User: How does a binder grip a surface of strands and loops where charged and polar groups lie among a few hydrophobic side chains? The target is the archaeal UPF0235 protein DWC01_06630, and the binder is a 75-residue helical minibinder.

Target sequence: MDLGRCLTSTLDGAVVLDVEVQPGSTRQGVTGYNKWRSRLCVAVRVEAKQGQANQALVHVLAAQFGIKVAQIEVSTGHRSKQKSLRITASTHTELLERMRVLVEAVQ

Starting binder: NEELRELMRKAANQMRRIMRLLRELIRDVEEGGISPEEAREQFRDIMKLYREFMRAFRRLLMEILRKIIRERRGQ

The two are predicted to dock like this:
């Protein structure tokens, strides 16, 4: 499993995380990894309506990565299940290691 | 030059990501798993990523080359 493919360092020093979001779920948080699309799978309880999914996604991931909400934002895919987040708080290595723990915990 | 090698590594990774996003969009369109409206929106997002990446890459590469030239003149 190559989790690193969903995590890309940018030229300006941030890290971009590619995700696939399931809204309206009974679960909340990282649920797995889609290796075919290189996206971290994340579920949120809120429905996709009224932009609430993006806010919930940011809060859930900030909590699971142990960073502040201000340090993570949706950068693309605001109206799509396939979203990307820009993260400014942690290194690529730190985020990758945390992702491994999270994905392993839900197997 | 370590700074140049790091820039090229990051640039390669970002370009690999852009190409992956394009391949997956094309596949989604071919398989009918995406509406035309969503497909156009994703394509615009990817092209914007490409343009922004190229602008940043050009600027950073030129900065590194100018530093190298200045260092050689100072010796």
């Amino acid at each position: 499993m190559d989790l690193g493919r969903c995590l890309t360092s940018t030229l300006d020093g941030a890290v971009v995380l590619d995700v696939e979001v399931q809204p309206g779920s009974t679960r909340q948080g990282v649920t797995g990894y889609n290796k075919w699309r290189s996206r971290l799978c994340v579920a949120v309880r809120v429905e996709a309506k009224q932009g609430q999914a993006n806010q919930a996604l940011v809060h859930v991931l900030a909590a699971q990565f142990g960073i502040k909400v201000a340090q993570i934002e949706v950068s693309t895919g605001h109206r799509s299940k396939q979203k990307s987040l820009r993260i400014t708080a942690s290194t690529h290595t730190e985020l990758l290691e945390r992702m491994r723990v999270l994905v392993e915990a839900v197997q | 030059n370590e700074e140049l090698r790091e820039l090229m590594r990051k640039a390669a990774n970002q370009m690999r990501r852009i190409m992956r996003l394009l391949r997956e969009l094309i596949r989604d369109v071919e398989e009918g798993g995406i509406s035309p409206e969503e497909a156009r929106e994703q394509f615009r997002d990817i092209m914007k990523l490409y343009r922004e990446f190229m602008r940043a890459f050009r600027r950073l590469l030129m900065e590194i080359l100018r530093k190298i030239i200045r260092e050689r003149r100072g010796q």

Expert: It has to cover nonpolar surface while giving partners to the polar groups it takes out of water. Every structure here is modelled, and each effect on binding is a computed judgment of that modelled interface, not a measurement. Each mutant is made from, and compared with, the best design so far, called the working design.

User: What does Gln14 to Glu do, in the binder's first helix?

Expert: It is predicted to improve binding, and this mutant becomes the working design. Both side chains rest against target Thr10 and hydrogen bond to the backbone of target Leu11. The substitution adds negative charge with little change in shape, but the unchanged contacts leave the gain unexplained.

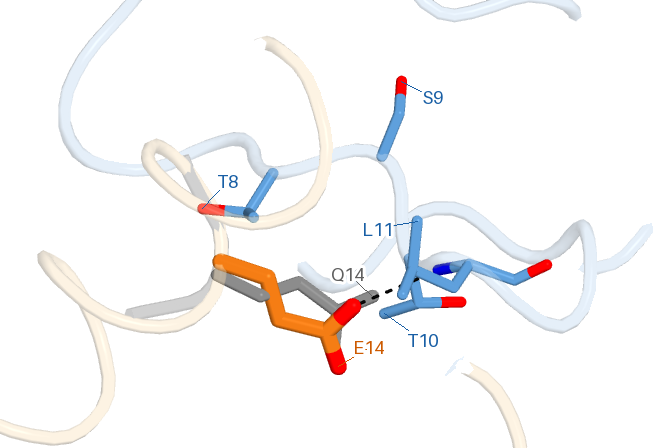
Binder Gln14 to Glu, with the old side chain in gray, the new one in orange, and target Thr8, Ser9, Thr10 and Leu11 in blue. Throughout, dashed lines are the polar contacts of just the one model drawn; some don't hold up in repeat predictions, and the text doesn't count them.

User: And Ala56 to Asn, in the second helix?

Expert: That is predicted to be neutral, so alanine stays. Either residue lies against target Leu11, which suggests room here for a somewhat larger, polar group.

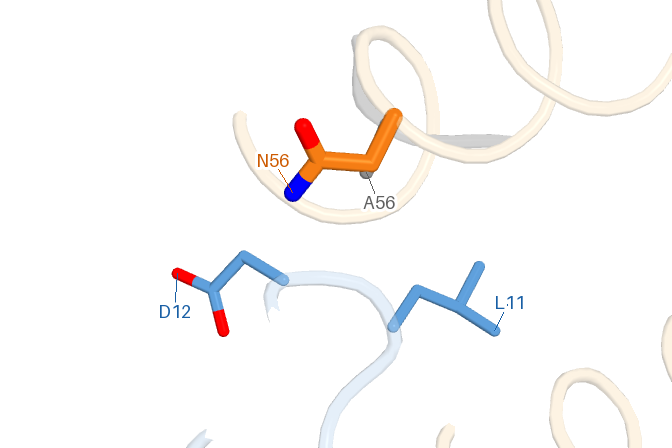
Binder Ala56 to Asn, beside target Leu11 and Asp12.

User: What about Phe53 to Ile, one turn earlier?

Expert: It is predicted to impair binding severely and is dropped. The phenylalanine ring presses against target Leu11, which the shorter, branched isoleucine hardly reaches. Binder Leu7 also leaves that leucine, and binder Glu38 and Asp45 lose hydrogen bonds to target Ser80 and the Gly77 backbone, although binder Glu24 gains a salt bridge to target Arg39. The ring may help seat the whole binder.

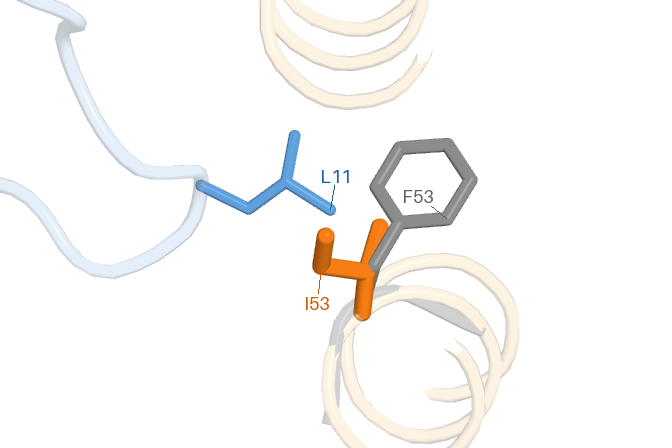
Binder Phe53 to Ile, with target Leu11.

User: How does Ala11 to Phe fare, in the first helix?

Expert: This substitution is predicted to be strongly deleterious, and alanine is retained. Neither residue does more than graze target Leu11. Binder Lys10 now meets that leucine while binder Leu7 loses it, and binder Glu14 gives up both its packing and its hydrogen bond. The added bulk seems to displace the helix.

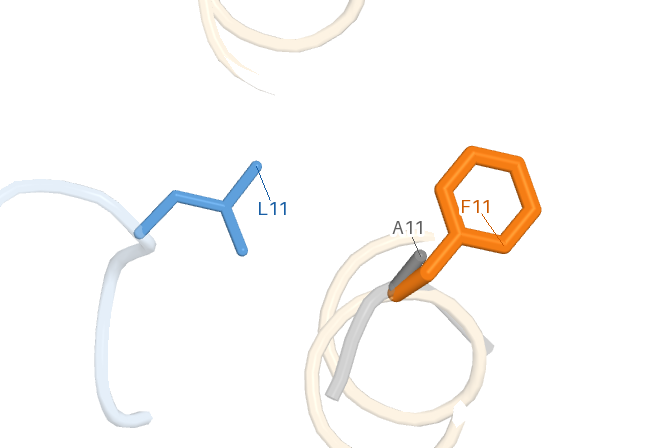
Binder Ala11 to Phe, near target Leu11.

User: What happens with Glu41 to Asp, in the second helix?

Expert: It is predicted to be harmless, with no gain, so Glu41 remains. The shorter acid keeps the salt bridge to target Arg79 but no longer packs against it, implying that this packing adds little.

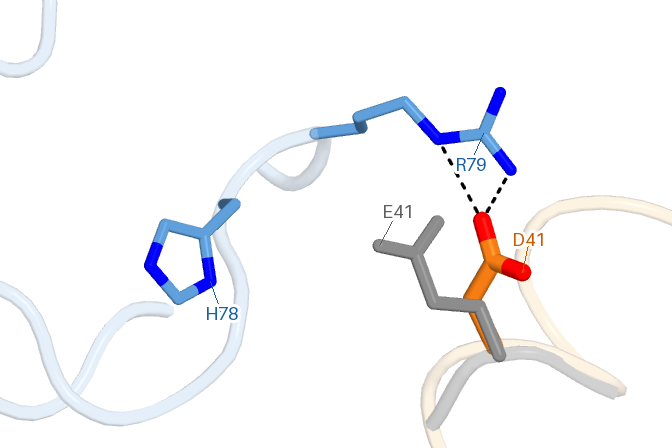
Binder Glu41 to Asp, with target His78 and Arg79.

User: And Leu21 to Asn, in the first helix?

Expert: The change is predicted to be harmful and is not kept. Both residues only brush target Arg39, so the contacts offer no explanation. Asparagine's lower preference for helices could contribute.

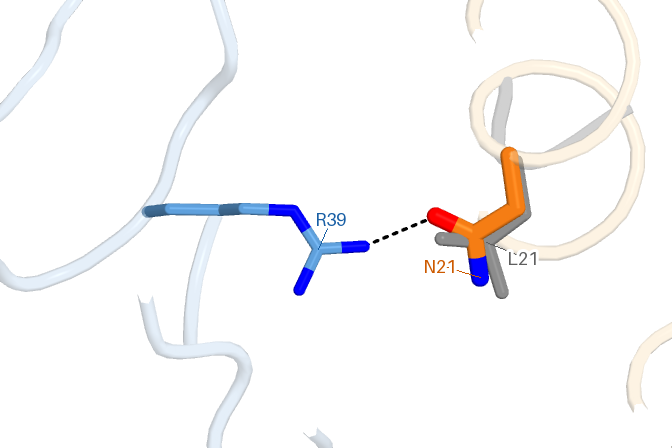
Binder Leu21 to Asn, near target Arg39.

User: What does Glu24 to Val do, a turn further along?

Expert: It is predicted to be neutral, and the working design keeps glutamate. A salt bridge to target Arg37 gives way to packing against the same residue, and binder Arg20 no longer sits near the like charge of target Arg5. These effects may offset one another.

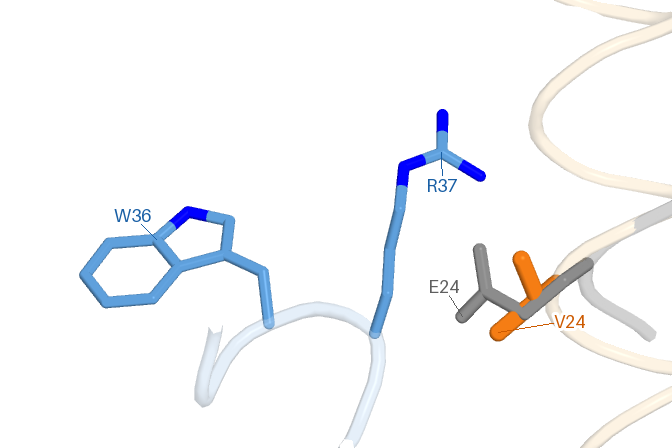
Binder Glu24 to Val, beside target Trp36 and Arg37.

User: What about Glu14 to Asn?

Expert: This too is predicted to be neutral, so Glu14 stays. Asparagine gives up the contacts with target Thr10 and Leu11 and instead hydrogen bonds to the backbone of target Ser9. One backbone partner can apparently stand in for another.

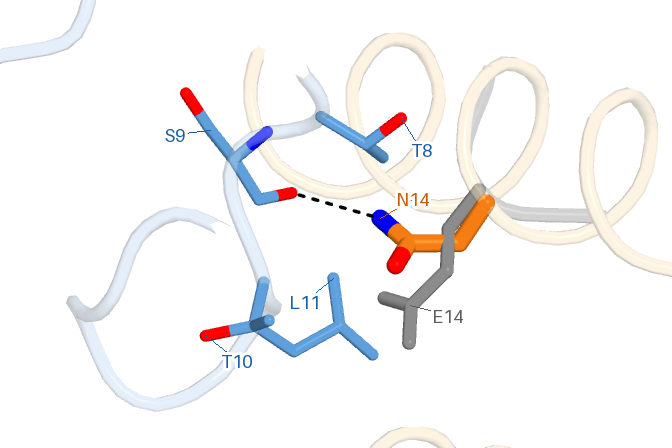
Binder Glu14 to Asn, with target Thr8, Ser9, Thr10 and Leu11.

User: How about Asp28 to Gln, late in the first helix?

Expert: It is predicted to impair binding, and aspartate is retained. The uncharged glutamine loses the salt bridge to target Arg37 and only skims target Gln82. Binder Glu24 switches from target Arg37 to Arg39, and the hydrogen bonds from binder Glu38 and Asp45 to target Ser80 and Gly77 disappear. The charge at position 28 probably helps hold this end in place.

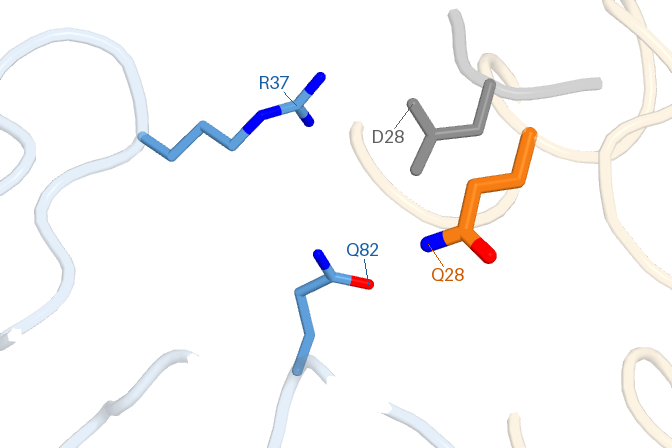
Binder Asp28 to Gln, with target Arg37 and Gln82.

User: What comes of Leu21 to Tyr?

Expert: The substitution is predicted to be deleterious, so leucine stays. Where leucine scarcely meets the target, tyrosine packs against target Asp18 and hydrogen bonds to it. However, binder Arg17 loses its salt bridge to that aspartate and its hydrogen bond to target Ser84. Binder Arg20 trades one like-charged neighbor, target Arg5, for another, Arg39, which also pairs with binder Glu24. The new contacts seem to cost more than they return.

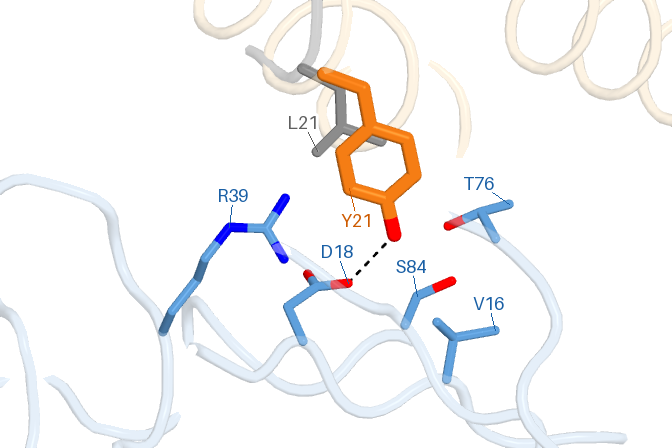
Binder Leu21 to Tyr, among target Val16, Asp18, Arg39, Thr76 and Ser84.

User: And Arg17 to His, in the middle of the first helix?

Expert: It is predicted to be beneficial, and it joins Glu14 in the working design. Histidine keeps arginine's packing against target Thr8 and Val16. It gives up the bond to target Ser84 and replaces the salt bridge to target Asp18 with packing and a hydrogen bond.

Elsewhere, binder Glu24 gains packing against target Arg37 and a salt bridge to Arg39, and binder Gln42 bonds to the backbone of target Gly77. Binder Arg20 and Glu38 lose contact with target Ser38 and Ser80, respectively. The compact polar ring may let both helices settle more favorably.

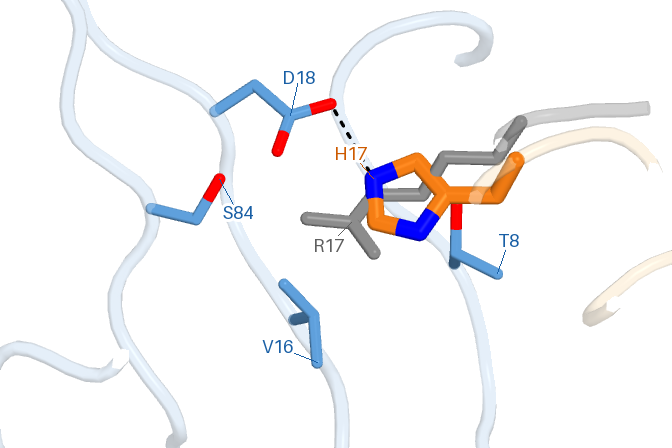
Binder Arg17 to His, with target Thr8, Val16, Asp18 and Ser84.

User: What does Gln42 to Asp do, in the second helix?

Expert: It is predicted to be harmless, but is not carried forward. Glutamine's hydrogen bonds to the backbone of target Gly77 and Gln82 vanish, leaving only glancing contact with that loop. Those bonds appear dispensable.

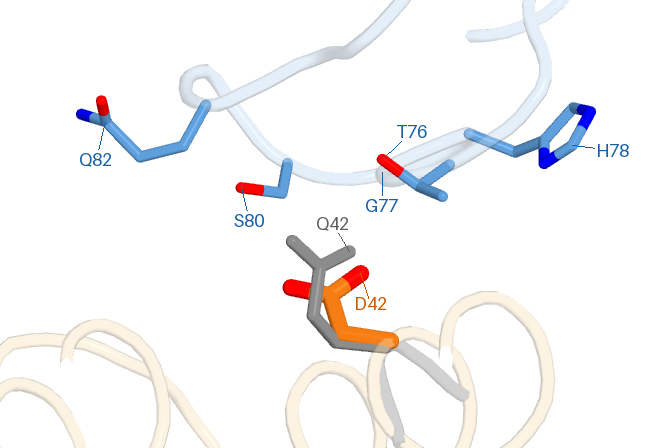
Binder Gln42 to Asp, near target Gly77, His78, Ser80 and Gln82.

User: And Asp45 to Ser, on the next turn?

Expert: The effect is predicted to be neutral, and Asp45 remains. Serine still lies against target Thr76 but lacks the hydrogen bonds to target His78 and the Gly77 backbone. Such bonds may earn little if water can readily replace them.

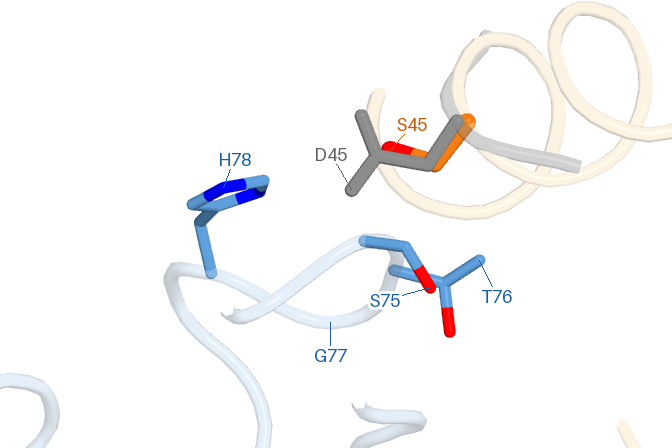
Binder Asp45 to Ser, with target Ser75, Thr76, Gly77 and His78.

User: How does Ala11 to Leu fare?

Expert: It is predicted to be very harmful and is discarded. Like alanine, the new side chain makes little contact with target Leu11, and binder Lys10 again replaces binder Leu7 against that residue. Since phenylalanine causes the same exchange, binder position 11 probably has room only for something small.

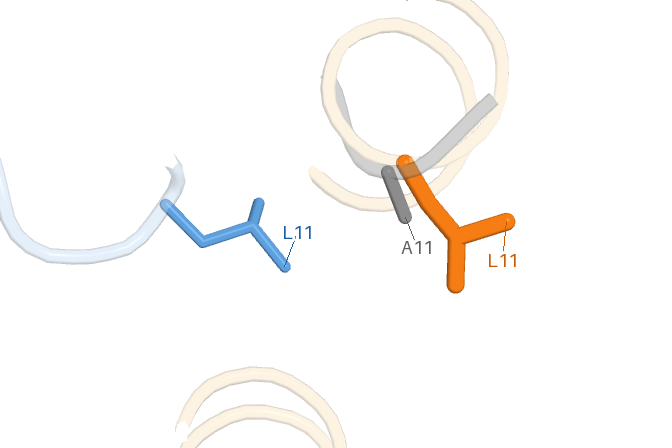
Binder Ala11 to Leu, near target Leu11.

User: What about its neighbor, Lys10 to Glu?

Expert: Reversing this charge is predicted to be neutral, so lysine stays. Both residues are at the fringe of target Leu11, with no charged partner on the target to distinguish them.

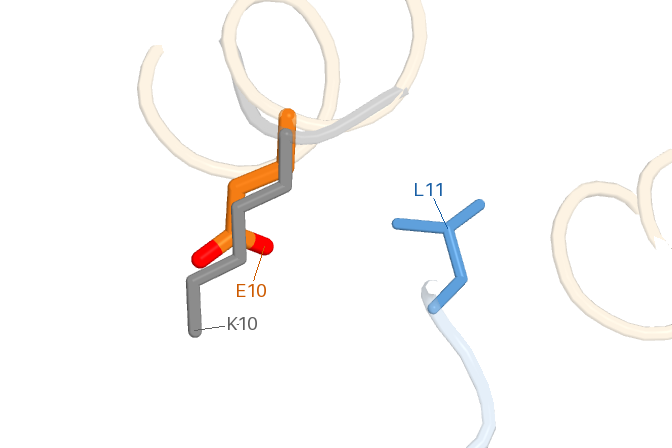
Binder Lys10 to Glu, near target Leu11.

User: And Leu60 to Met, in the second helix?

Expert: It is predicted to leave binding about the same, and Leu60 is kept. Methionine covers target Leu11 as leucine does, as might be expected of a flexible hydrophobic residue of similar size.

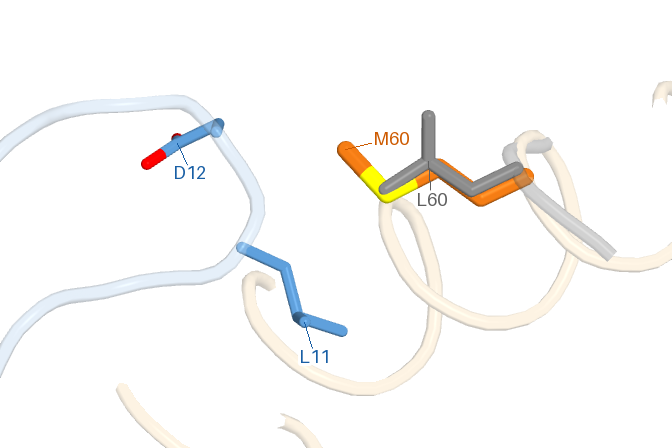
Binder Leu60 to Met, beside target Leu11 and Asp12.

User: What happens with His17 to Phe?

Expert: This is predicted to impair binding greatly, so histidine stays. Phenylalanine still sits against target Thr8 and Val16 but loses both the packing and the hydrogen bond with Asp18. Binder Glu24 releases target Arg37, and binder Arg20 loses its bond to the backbone of target Arg5. Like charges also approach: binder Arg20 nears target Arg39, and binder Glu52 nears target Asp12. Position 17 seems to need a hydrogen bond donor, which arginine and histidine both supply.

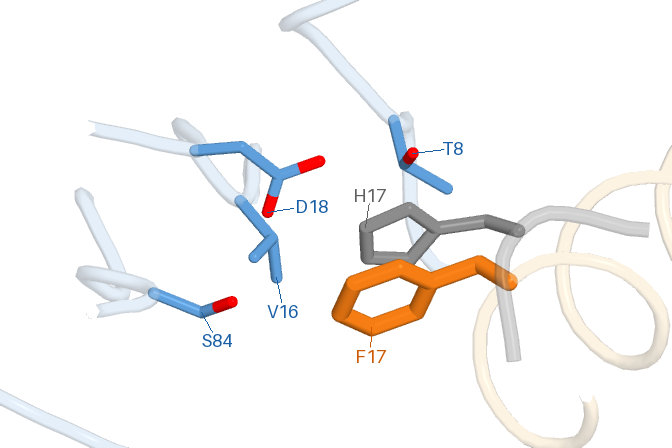
Binder His17 to Phe, with target Thr8, Val16, Asp18 and Ser84.

User: What does Glu14 to Leu do?

Expert: It is predicted to be highly deleterious and is set aside. Leucine leans on target Thr8 instead of Thr10, and its side chain cannot hydrogen bond to the backbone of target Leu11. Binder Gln42 and Leu49 lose their contacts with target Gln82 and Thr76, while binder Arg27 approaches the like charge of target Arg37. Glutamine, glutamate and asparagine all bond to the target backbone here, so polarity is probably what matters.

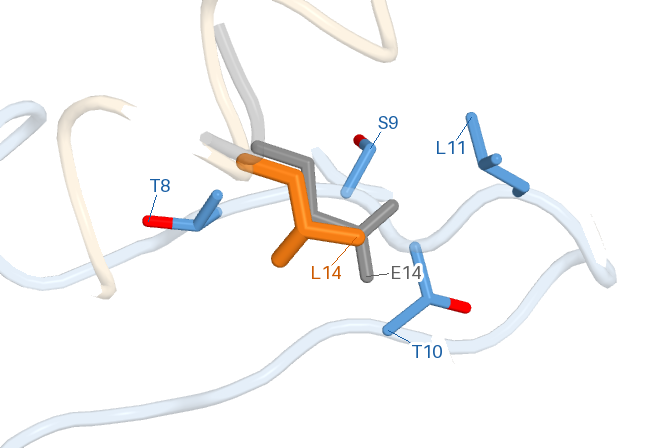
Binder Glu14 to Leu, with target Thr8, Ser9, Thr10 and Leu11.

User: Which design comes out best overall?

Expert: The one carrying Gln14 to Glu and Arg17 to His. Together they are predicted to improve binding greatly over the start, and the interface is modelled with confidence.

Final binder: NEELRELMRKAANEMRHIMRLLRELIRDVEEGGISPEEAREQFRDIMKLYREFMRAFRRLLMEILRKIIRERRGQ

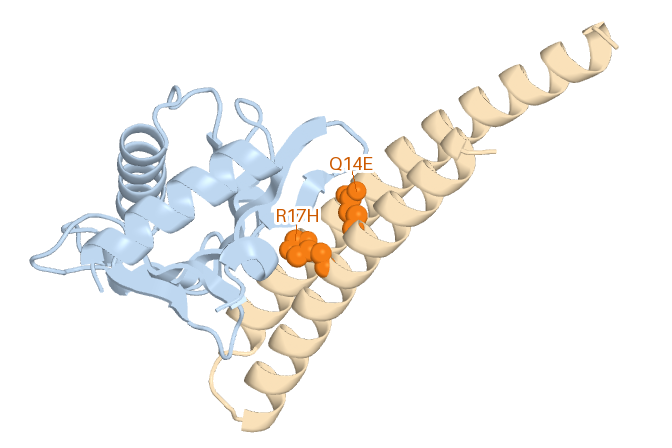
The whole final complex, with the target in pale blue, the binder in pale orange, and binder Glu14 and His17 as orange spheres.

User: So what does this target want from a binder?

Expert: The predictions favor a hydrophobic cradle for target Leu11, built from binder Leu7, Phe53, Ala56, Phe57 and Leu60, with a large ring at 53 and a small residue at nearby position 11. They favor a polar residue at binder position 14 that reaches the target backbone, either glutamate or asparagine, and histidine at 17 to cover target Thr8 and Val16 while bonding to Asp18. They also favor keeping binder Leu21, and an acid at 28 facing target Arg37. Binder positions 10, 24, 41, 42, 45, 56 and 60 each tolerate the one alternative tried.

They argue against bulk at binder position 11, purely nonpolar side chains at 14 or 17, isoleucine at 53, loss of the charge at 28, and asparagine or tyrosine at 21.